Scientist: The surface this nanobody covers is mostly beta strand, bordered by loops and a bit of helix, and it belongs to the Rho-binding antiterminator of Serratia proteamaculans.

The target sequence is: MNRYQPINCDLHDFLEIACLYGYRLDVELVNGQRFQATALTIQTLANEGEFIYFDNQQVCRLDHLSAITPKERDALFGRIALTE

The starting nanobody is: QVQLVESGGGLVQAGDSLRLSCAASGRTDDLLTSGWFRQALGKEREFVAVIDWIFGNKYYTDSVKGRFTISRDNAKNTVYLQMNSLKPEDTAVYYCARTMLLIISPNVSENDFGYWGQGTQVTVSS

Folding the sequences together gives this model.
């Protein structure tokens, strides 16, 4: 059950945009944890899945994200639900 | 339902060793990092050590480096903290914790962790 399940391509694109513009995100995890951090990059770790790296030196597997919301008023998107 | 149960605490003399254990039950497949925190009387709870379940990377707070070792046993779903050369300032309640996050630095906050044990007392007398 620890195997990565790839997320929807459109949702992946929002995460890439967040990394490109360096958005500070409200991050919601599937287990109810929440935090704020700036998106840095997404990396694929062989045989482990895809991970987003944050400026607080936390790393989150993409399928553990429940939602992201950029804090910038002029962000290209609002709250995006990633579960489904 | 995830449950974390610490054991191995007690009263020891300065210079002694103790080994703490944290047994996990329930669905822990997505909980990628385990850690130990401690809270001394009158102080805030502080990070002690973390280990991840993917790569086995370990990080420690500076005051315990070289004396404490965190380890894991995948078959028993158990995390250990081997505490050597104990000092009176190590006296605290020690908590086991787990999180979905993969932690890649010693910059660790208790707010990163969503699952906690009840704690076990370690008392080091001089």

How do the two meet?

Colleague: CDR3 lies along the strands, with CDR1 and CDR2 alongside. Numbering is sequential along each chain and follows no antibody scheme. All structures and outcomes here are computed predictions, not measurements. Each variant is compared with the template, the best design so far.

Scientist: What about glutamine in place of Ser105, in the binder's CDR3? The serine rests against the target's Gln57 and hydrogen-bonds to it.

Colleague: That variant ranks lower. Glutamine still touches Gln57, but without the hydrogen bond. Its longer side chain may be awkward to fit here.

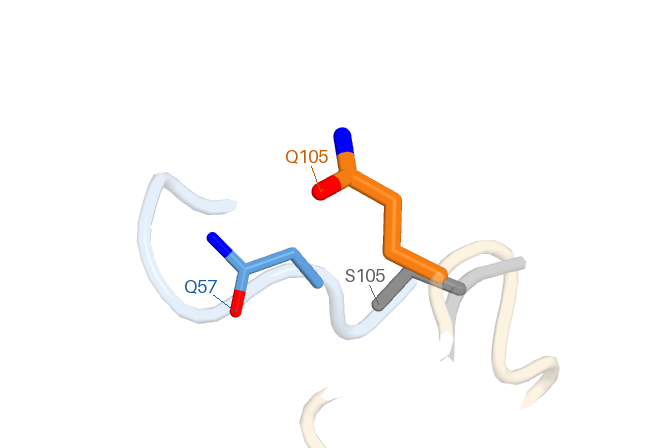
Glutamine in place of Ser105 beside target Gln57, with the old side chain gray, the new one orange and target residues blue. Throughout, dashed lines are the polar contacts of just the one model drawn; only those that persist from model to model count as bonds in the text.

Scientist: Take serine in place of Asp30 in CDR1, together with histidine in place of Tyr115 in CDR3. Asp30 forms a salt bridge with target Arg61 and a hydrogen bond to His64, while Tyr115 only grazes target Asn31.

Colleague: Predicted binding is unchanged. Ser30 stays against His64 but makes neither polar interaction, and His115 gains a hydrogen bond to Asn31. A loss and a gain may cancel, or both may be minor; the pair cannot tell us which.

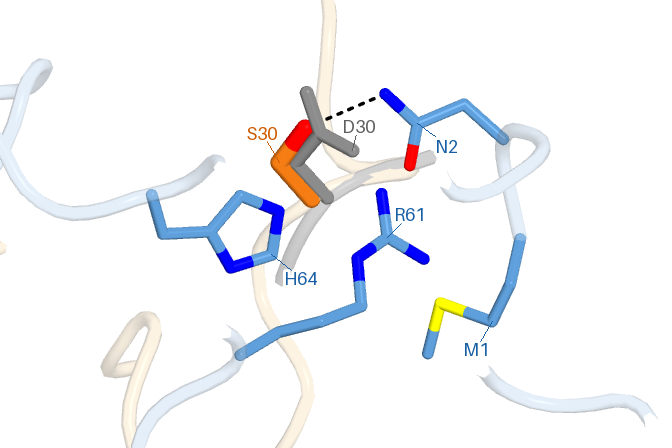
Serine in place of Asp30, with target Met1, Asn2, Arg61 and His64.

Scientist: In CDR2, Ile54 lies against the target's Glu48 and Phe51. What does histidine do in its place?

Colleague: It is predicted to impair binding. Histidine hydrogen-bonds to Glu48 and reaches target Met1, but leaves Phe51. The new polar contact apparently does not make up for a nonpolar side chain against that ring.

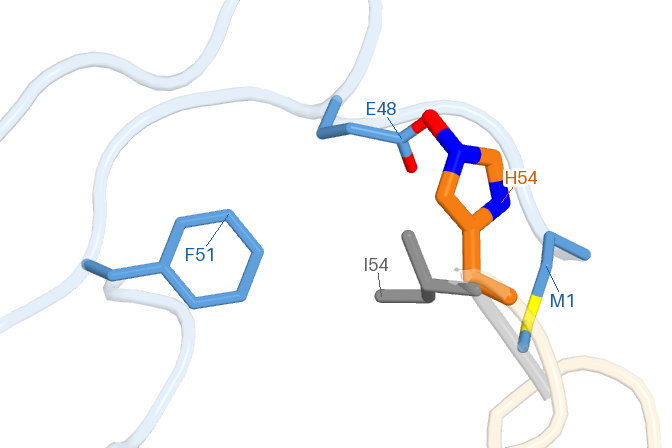
Histidine in place of Ile54, with target Met1, Glu48 and Phe51.

Scientist: And aspartate in place of Asn111, a CDR3 residue that just brushes target Gln33?

Colleague: The ranking stays about the same. Aspartate is equally marginal to Gln33, so the added charge probably has little to interact with.

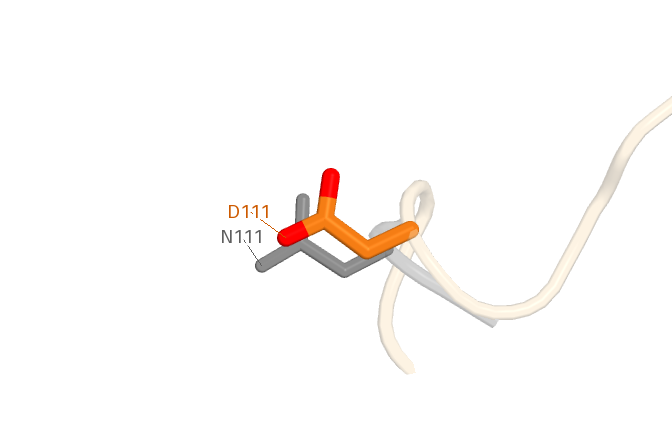
Aspartate in place of Asn111, with no target residue near enough to be drawn.

Scientist: Back to Ser105 and its hydrogen bond to target Gln57. How does asparagine fare there?

Colleague: It leaves predicted binding essentially unchanged. Asparagine keeps the contact and drops the hydrogen bond, just as glutamine does, so that bond looks dispensable. Glutamine's extra length is the likelier cause of its penalty.

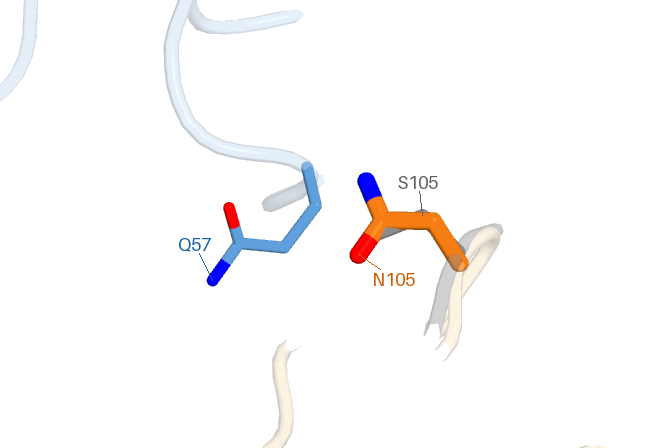
Asparagine in place of Ser105, beside target Gln57.

Scientist: What about leucine in place of Ile103, which makes only glancing contact with target Gln58?

Colleague: This variant ranks level with the template. Leucine settles more closely against Gln58, but exchanging similar nonpolar side chains beside a polar residue seems to matter little.

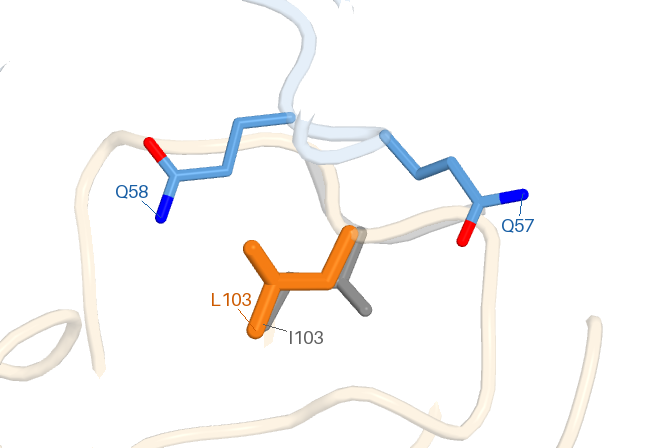
Leucine in place of Ile103, with target Gln57 and Gln58.

Scientist: Suppose we have lysine in place of Tyr115, the residue that skims target Asn31.

Colleague: Predicted binding is reduced. Lysine finds no stable partner on the target. Elsewhere, binder Leu101 loses contact with target Phe35 and Cys60, and binder Asp112 loses its backbone hydrogen bond to Gln33. That suggests a ring at 115 helps hold CDR3 in shape, which would also fit histidine being tolerated in the earlier pair.

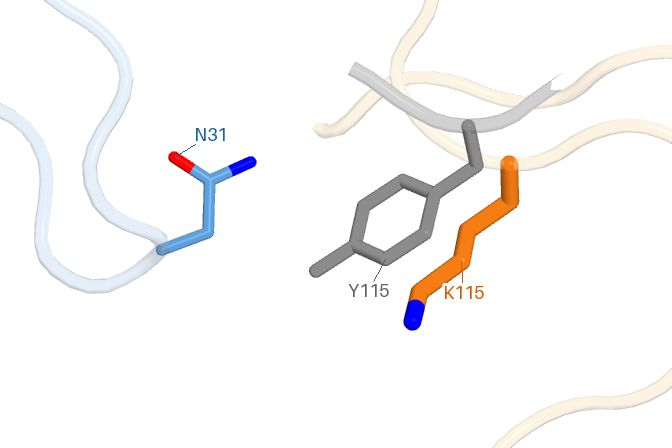
Lysine in place of Tyr115, near target Asn31.

Scientist: The binder's Ile104 sits against target Tyr53, Gln57 and Val59. What happens with asparagine in its place?

Colleague: The variant ranks lower. Asn104 makes a main-chain hydrogen bond with Gln57, but the side-chain packing is gone. Tyr53 and Val59 offer a nonpolar surface, which an amide probably covers poorly.

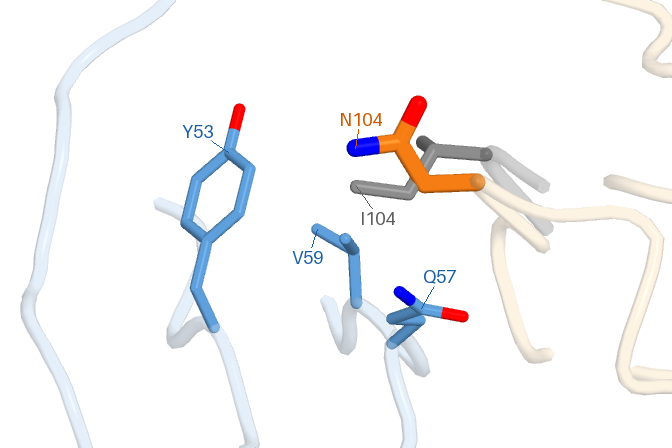
Asparagine in place of Ile104, with target Tyr53, Gln57 and Val59.

Scientist: How about threonine in place of that same Ile104, combined with leucine in place of Ile103, at the edge of target Gln58?

Colleague: Together they are predicted to impair binding. Thr104 hydrogen-bonds to the backbone of Gln57 but gives up Tyr53 and Val59, while Leu103 only skirts Gln57 and Gln58. Since leucine alone is neutral, threonine is the likelier cause. It is branched like isoleucine, but smaller and more polar.

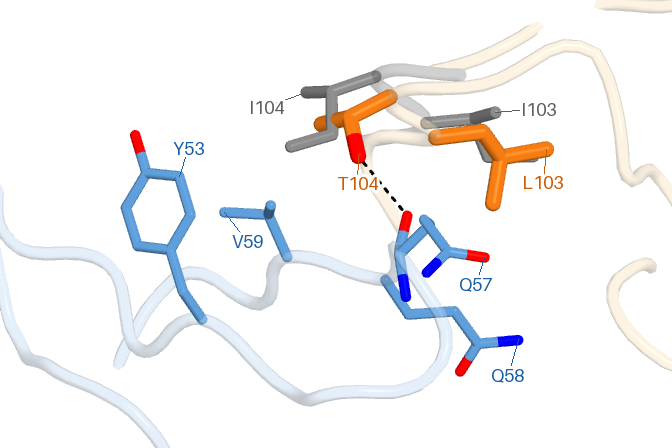
Threonine in place of Ile104 and leucine in place of Ile103, with target Tyr53, Gln57, Gln58 and Val59.

Scientist: Leu102 in CDR3 touches target Val59, and their backbones are hydrogen-bonded. What of phenylalanine in its place?

Colleague: It ranks far lower. The complex no longer has a reliably predicted arrangement, so there are no new contacts to describe. Plausibly, the backbone pairing fixes this residue in a space too tight for a ring.

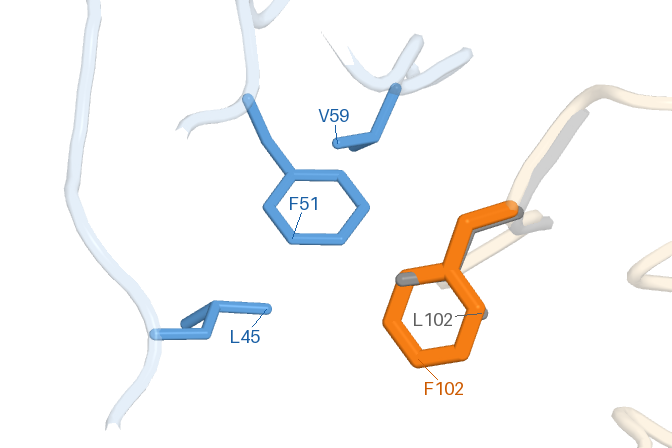
Phenylalanine in place of Leu102, with target Leu45, Phe51 and Val59.

Scientist: Consider methionine in place of Phe113, another CDR3 residue that hardly reaches target Gln33.

Colleague: Predicted binding is greatly improved, and this variant becomes the template. Methionine itself is just as peripheral, but binder Met100 gains a backbone hydrogen bond to Gln33. A more flexible side chain may let the loop settle differently, though the contacts do not really explain so large a gain.

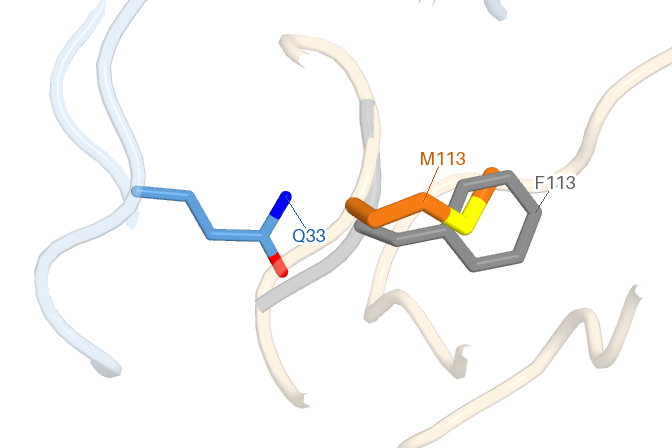
Methionine in place of Phe113, near target Gln33.

Scientist: Besides that bond, Met100 nestles among target Leu29, Val30, Asn31 and His64. What does glutamate do in its place?

Colleague: Predicted binding is sharply reduced, and the nanobody's placement becomes too uncertain to read contacts from. Glutamate would bring a charge into a partly nonpolar site, where shedding its water is probably costly.

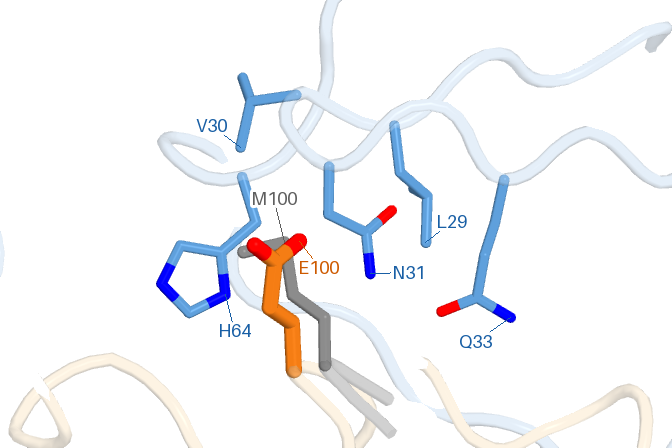
Glutamate in place of Met100, with target Leu29, Val30, Asn31, Gln33 and His64.

Scientist: And isoleucine in place of Asp30, the partner of target Arg61 and His64?

Colleague: That ranks far below the template. Isoleucine touches His64 but cannot make the salt bridge or hydrogen bond, and Met100 loses its backbone bond to Gln33. Serine also lacks aspartate's interactions yet is tolerated, albeit with a second substitution and on an earlier template. So part of the trouble may be a branched, nonpolar group in a polar spot.

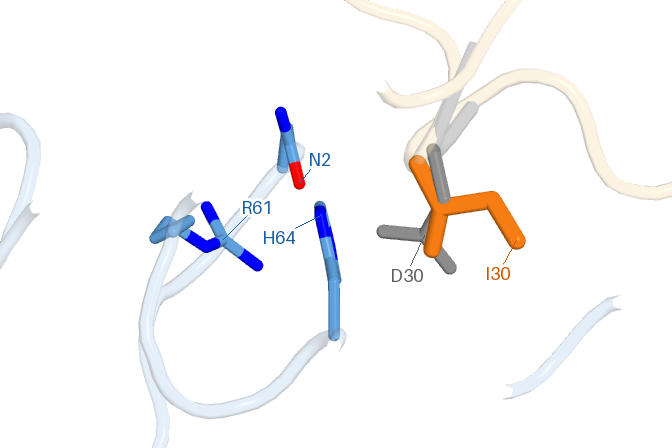
Isoleucine in place of Asp30, with target Asn2, Arg61 and His64.

Scientist: In this template, Leu102 contacts target Phe51 as well as Val59, and keeps its backbone pairing. What about isoleucine there?

Colleague: It is predicted to improve binding and is carried into the template. Ile102 retains all those interactions. Side chains branched next to the backbone favor a strand conformation, which may suit the pairing with Val59. The contacts alone do not account for the gain: Ile54 leaves target Phe51, Leu101 leaves Gln58, and Met100's bond to Gln33 disappears.

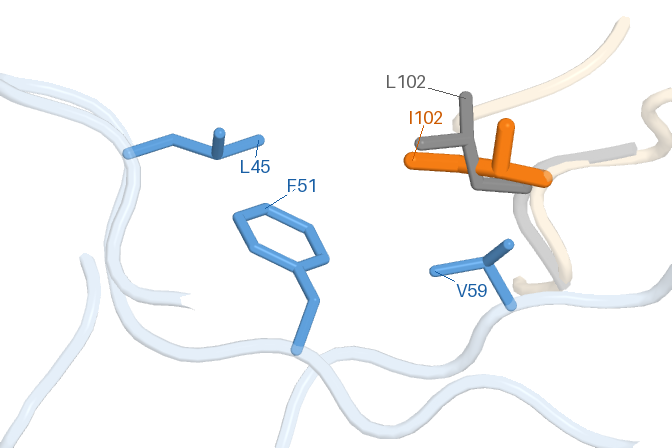
Isoleucine in place of Leu102, with target Leu45, Phe51 and Val59.

Scientist: Take tyrosine in place of Leu32 in CDR1, along with serine in place of Asn111. Leu32 leans on target His64, and Asn111 is at the fringe of Gln33.

Colleague: The pair ranks higher, and both join the template. Tyr32 lies against target Phe51 and Arg61 and hydrogen-bonds to Glu48 and Arg61. Ser111 makes a backbone hydrogen bond to Gln33, while Ile104 loses touch with target Tyr53. A ring tipped with a hydroxyl seems well suited to that mixed aromatic and charged patch, but neither substitution appears alone, so the credit cannot be assigned.

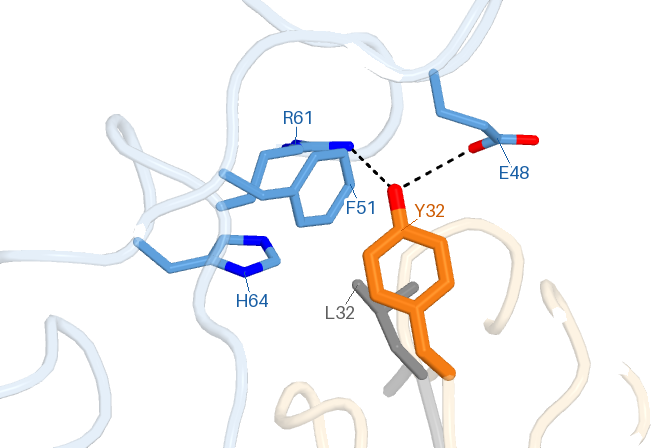
Tyrosine in place of Leu32, with target Glu48, Phe51, Arg61 and His64.

Scientist: Ser105 now simply rests against target Gln57. What does histidine do in its place?

Colleague: Predicted binding is reduced. Histidine keeps that contact and even adds a hydrogen bond to the backbone of target Asn56. With asparagine tolerated and glutamine penalized, the pattern suggests limited room for larger side chains.

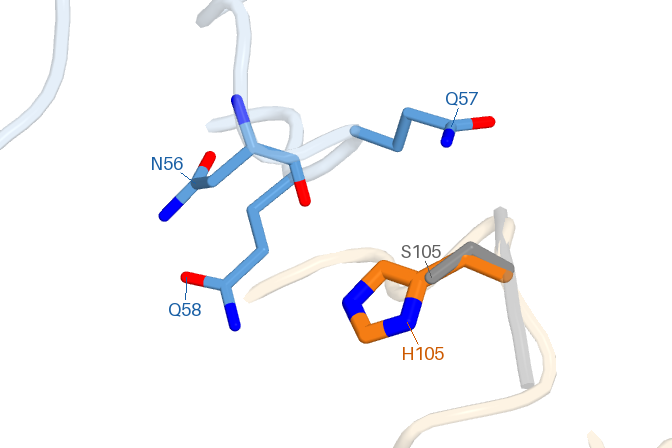
Histidine in place of Ser105, with target Asn56, Gln57 and Gln58.

Scientist: And asparagine in place of Ile102, which meets target Phe51 and Val59 and pairs with the Val59 backbone?

Colleague: It ranks much lower. Asparagine keeps its interactions with Val59 but loses Phe51. The disturbance reaches CDR1, where Asp30 loses its bonds to Arg61 and His64, and Tyr32 its bond to Glu48. New contacts, from binder Tyr32 to His64, Phe55 to Val59 and Thr99 to Gln33, do not compensate. Backbone pairing seems insufficient without a well-fitting nonpolar side chain.

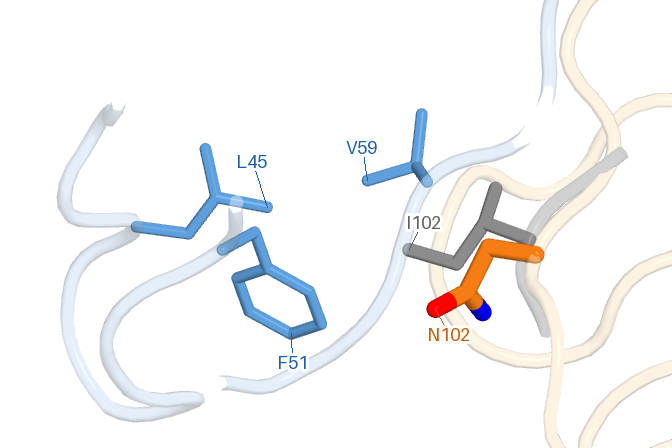
Asparagine in place of Ile102, with target Leu45, Phe51 and Val59.

Scientist: Which design comes out best overall?

Colleague: The one carrying Tyr32, Ile102, Ser111 and Met113. It ranks far higher than the start and its interface is predicted with confidence, though whether it really binds is unknown.

Its sequence is: QVQLVESGGGLVQAGDSLRLSCAASGRTDDLYTSGWFRQALGKEREFVAVIDWIFGNKYYTDSVKGRFTISRDNAKNTVYLQMNSLKPEDTAVYYCARTMLIIISPNVSESDMGYWGQGTQVTVSS

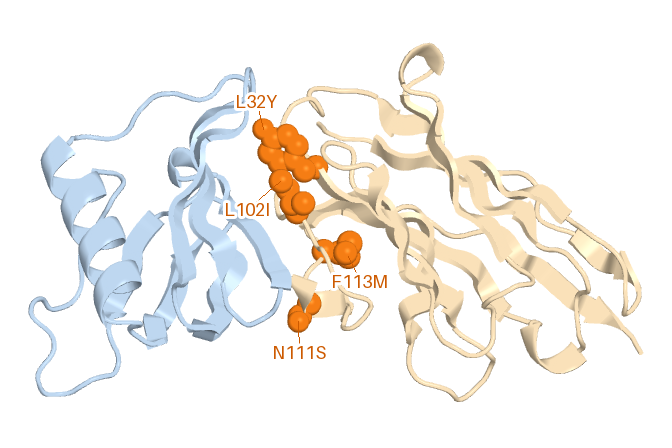
The whole final complex, with the target pale blue, the binder pale orange and the side chains that differ from the start as orange spheres.

Scientist: So what does this target want from a binder?

Colleague: The predictions favor a nonpolar CDR3 stretch paired with the target strand at Gln57 and Val59. Isoleucine is the best residue tried at binder position 102, against Phe51 and Val59. Met100 covers target Leu29 and Val30, and Ile104 is preferred to polar replacements. Leu101 meets target Leu29, Phe35 and Cys60, and Asp112 bonds to Gln33 and Gln58, though neither is varied here.

Around that core, they favor Asp30 facing target Arg61 and His64, isoleucine over histidine at 54, a small side chain at 105, and Tyr32 together with Ser111. Positions that scarcely meet the target can matter too: methionine is preferred to phenylalanine at 113, and tyrosine to lysine at 115.

They disfavor a negative charge at 100, a bulky ring or a polar amide at 102, and a branched nonpolar residue at 30. On this surface, trading nonpolar contact for an extra hydrogen bond tends to reduce predicted binding.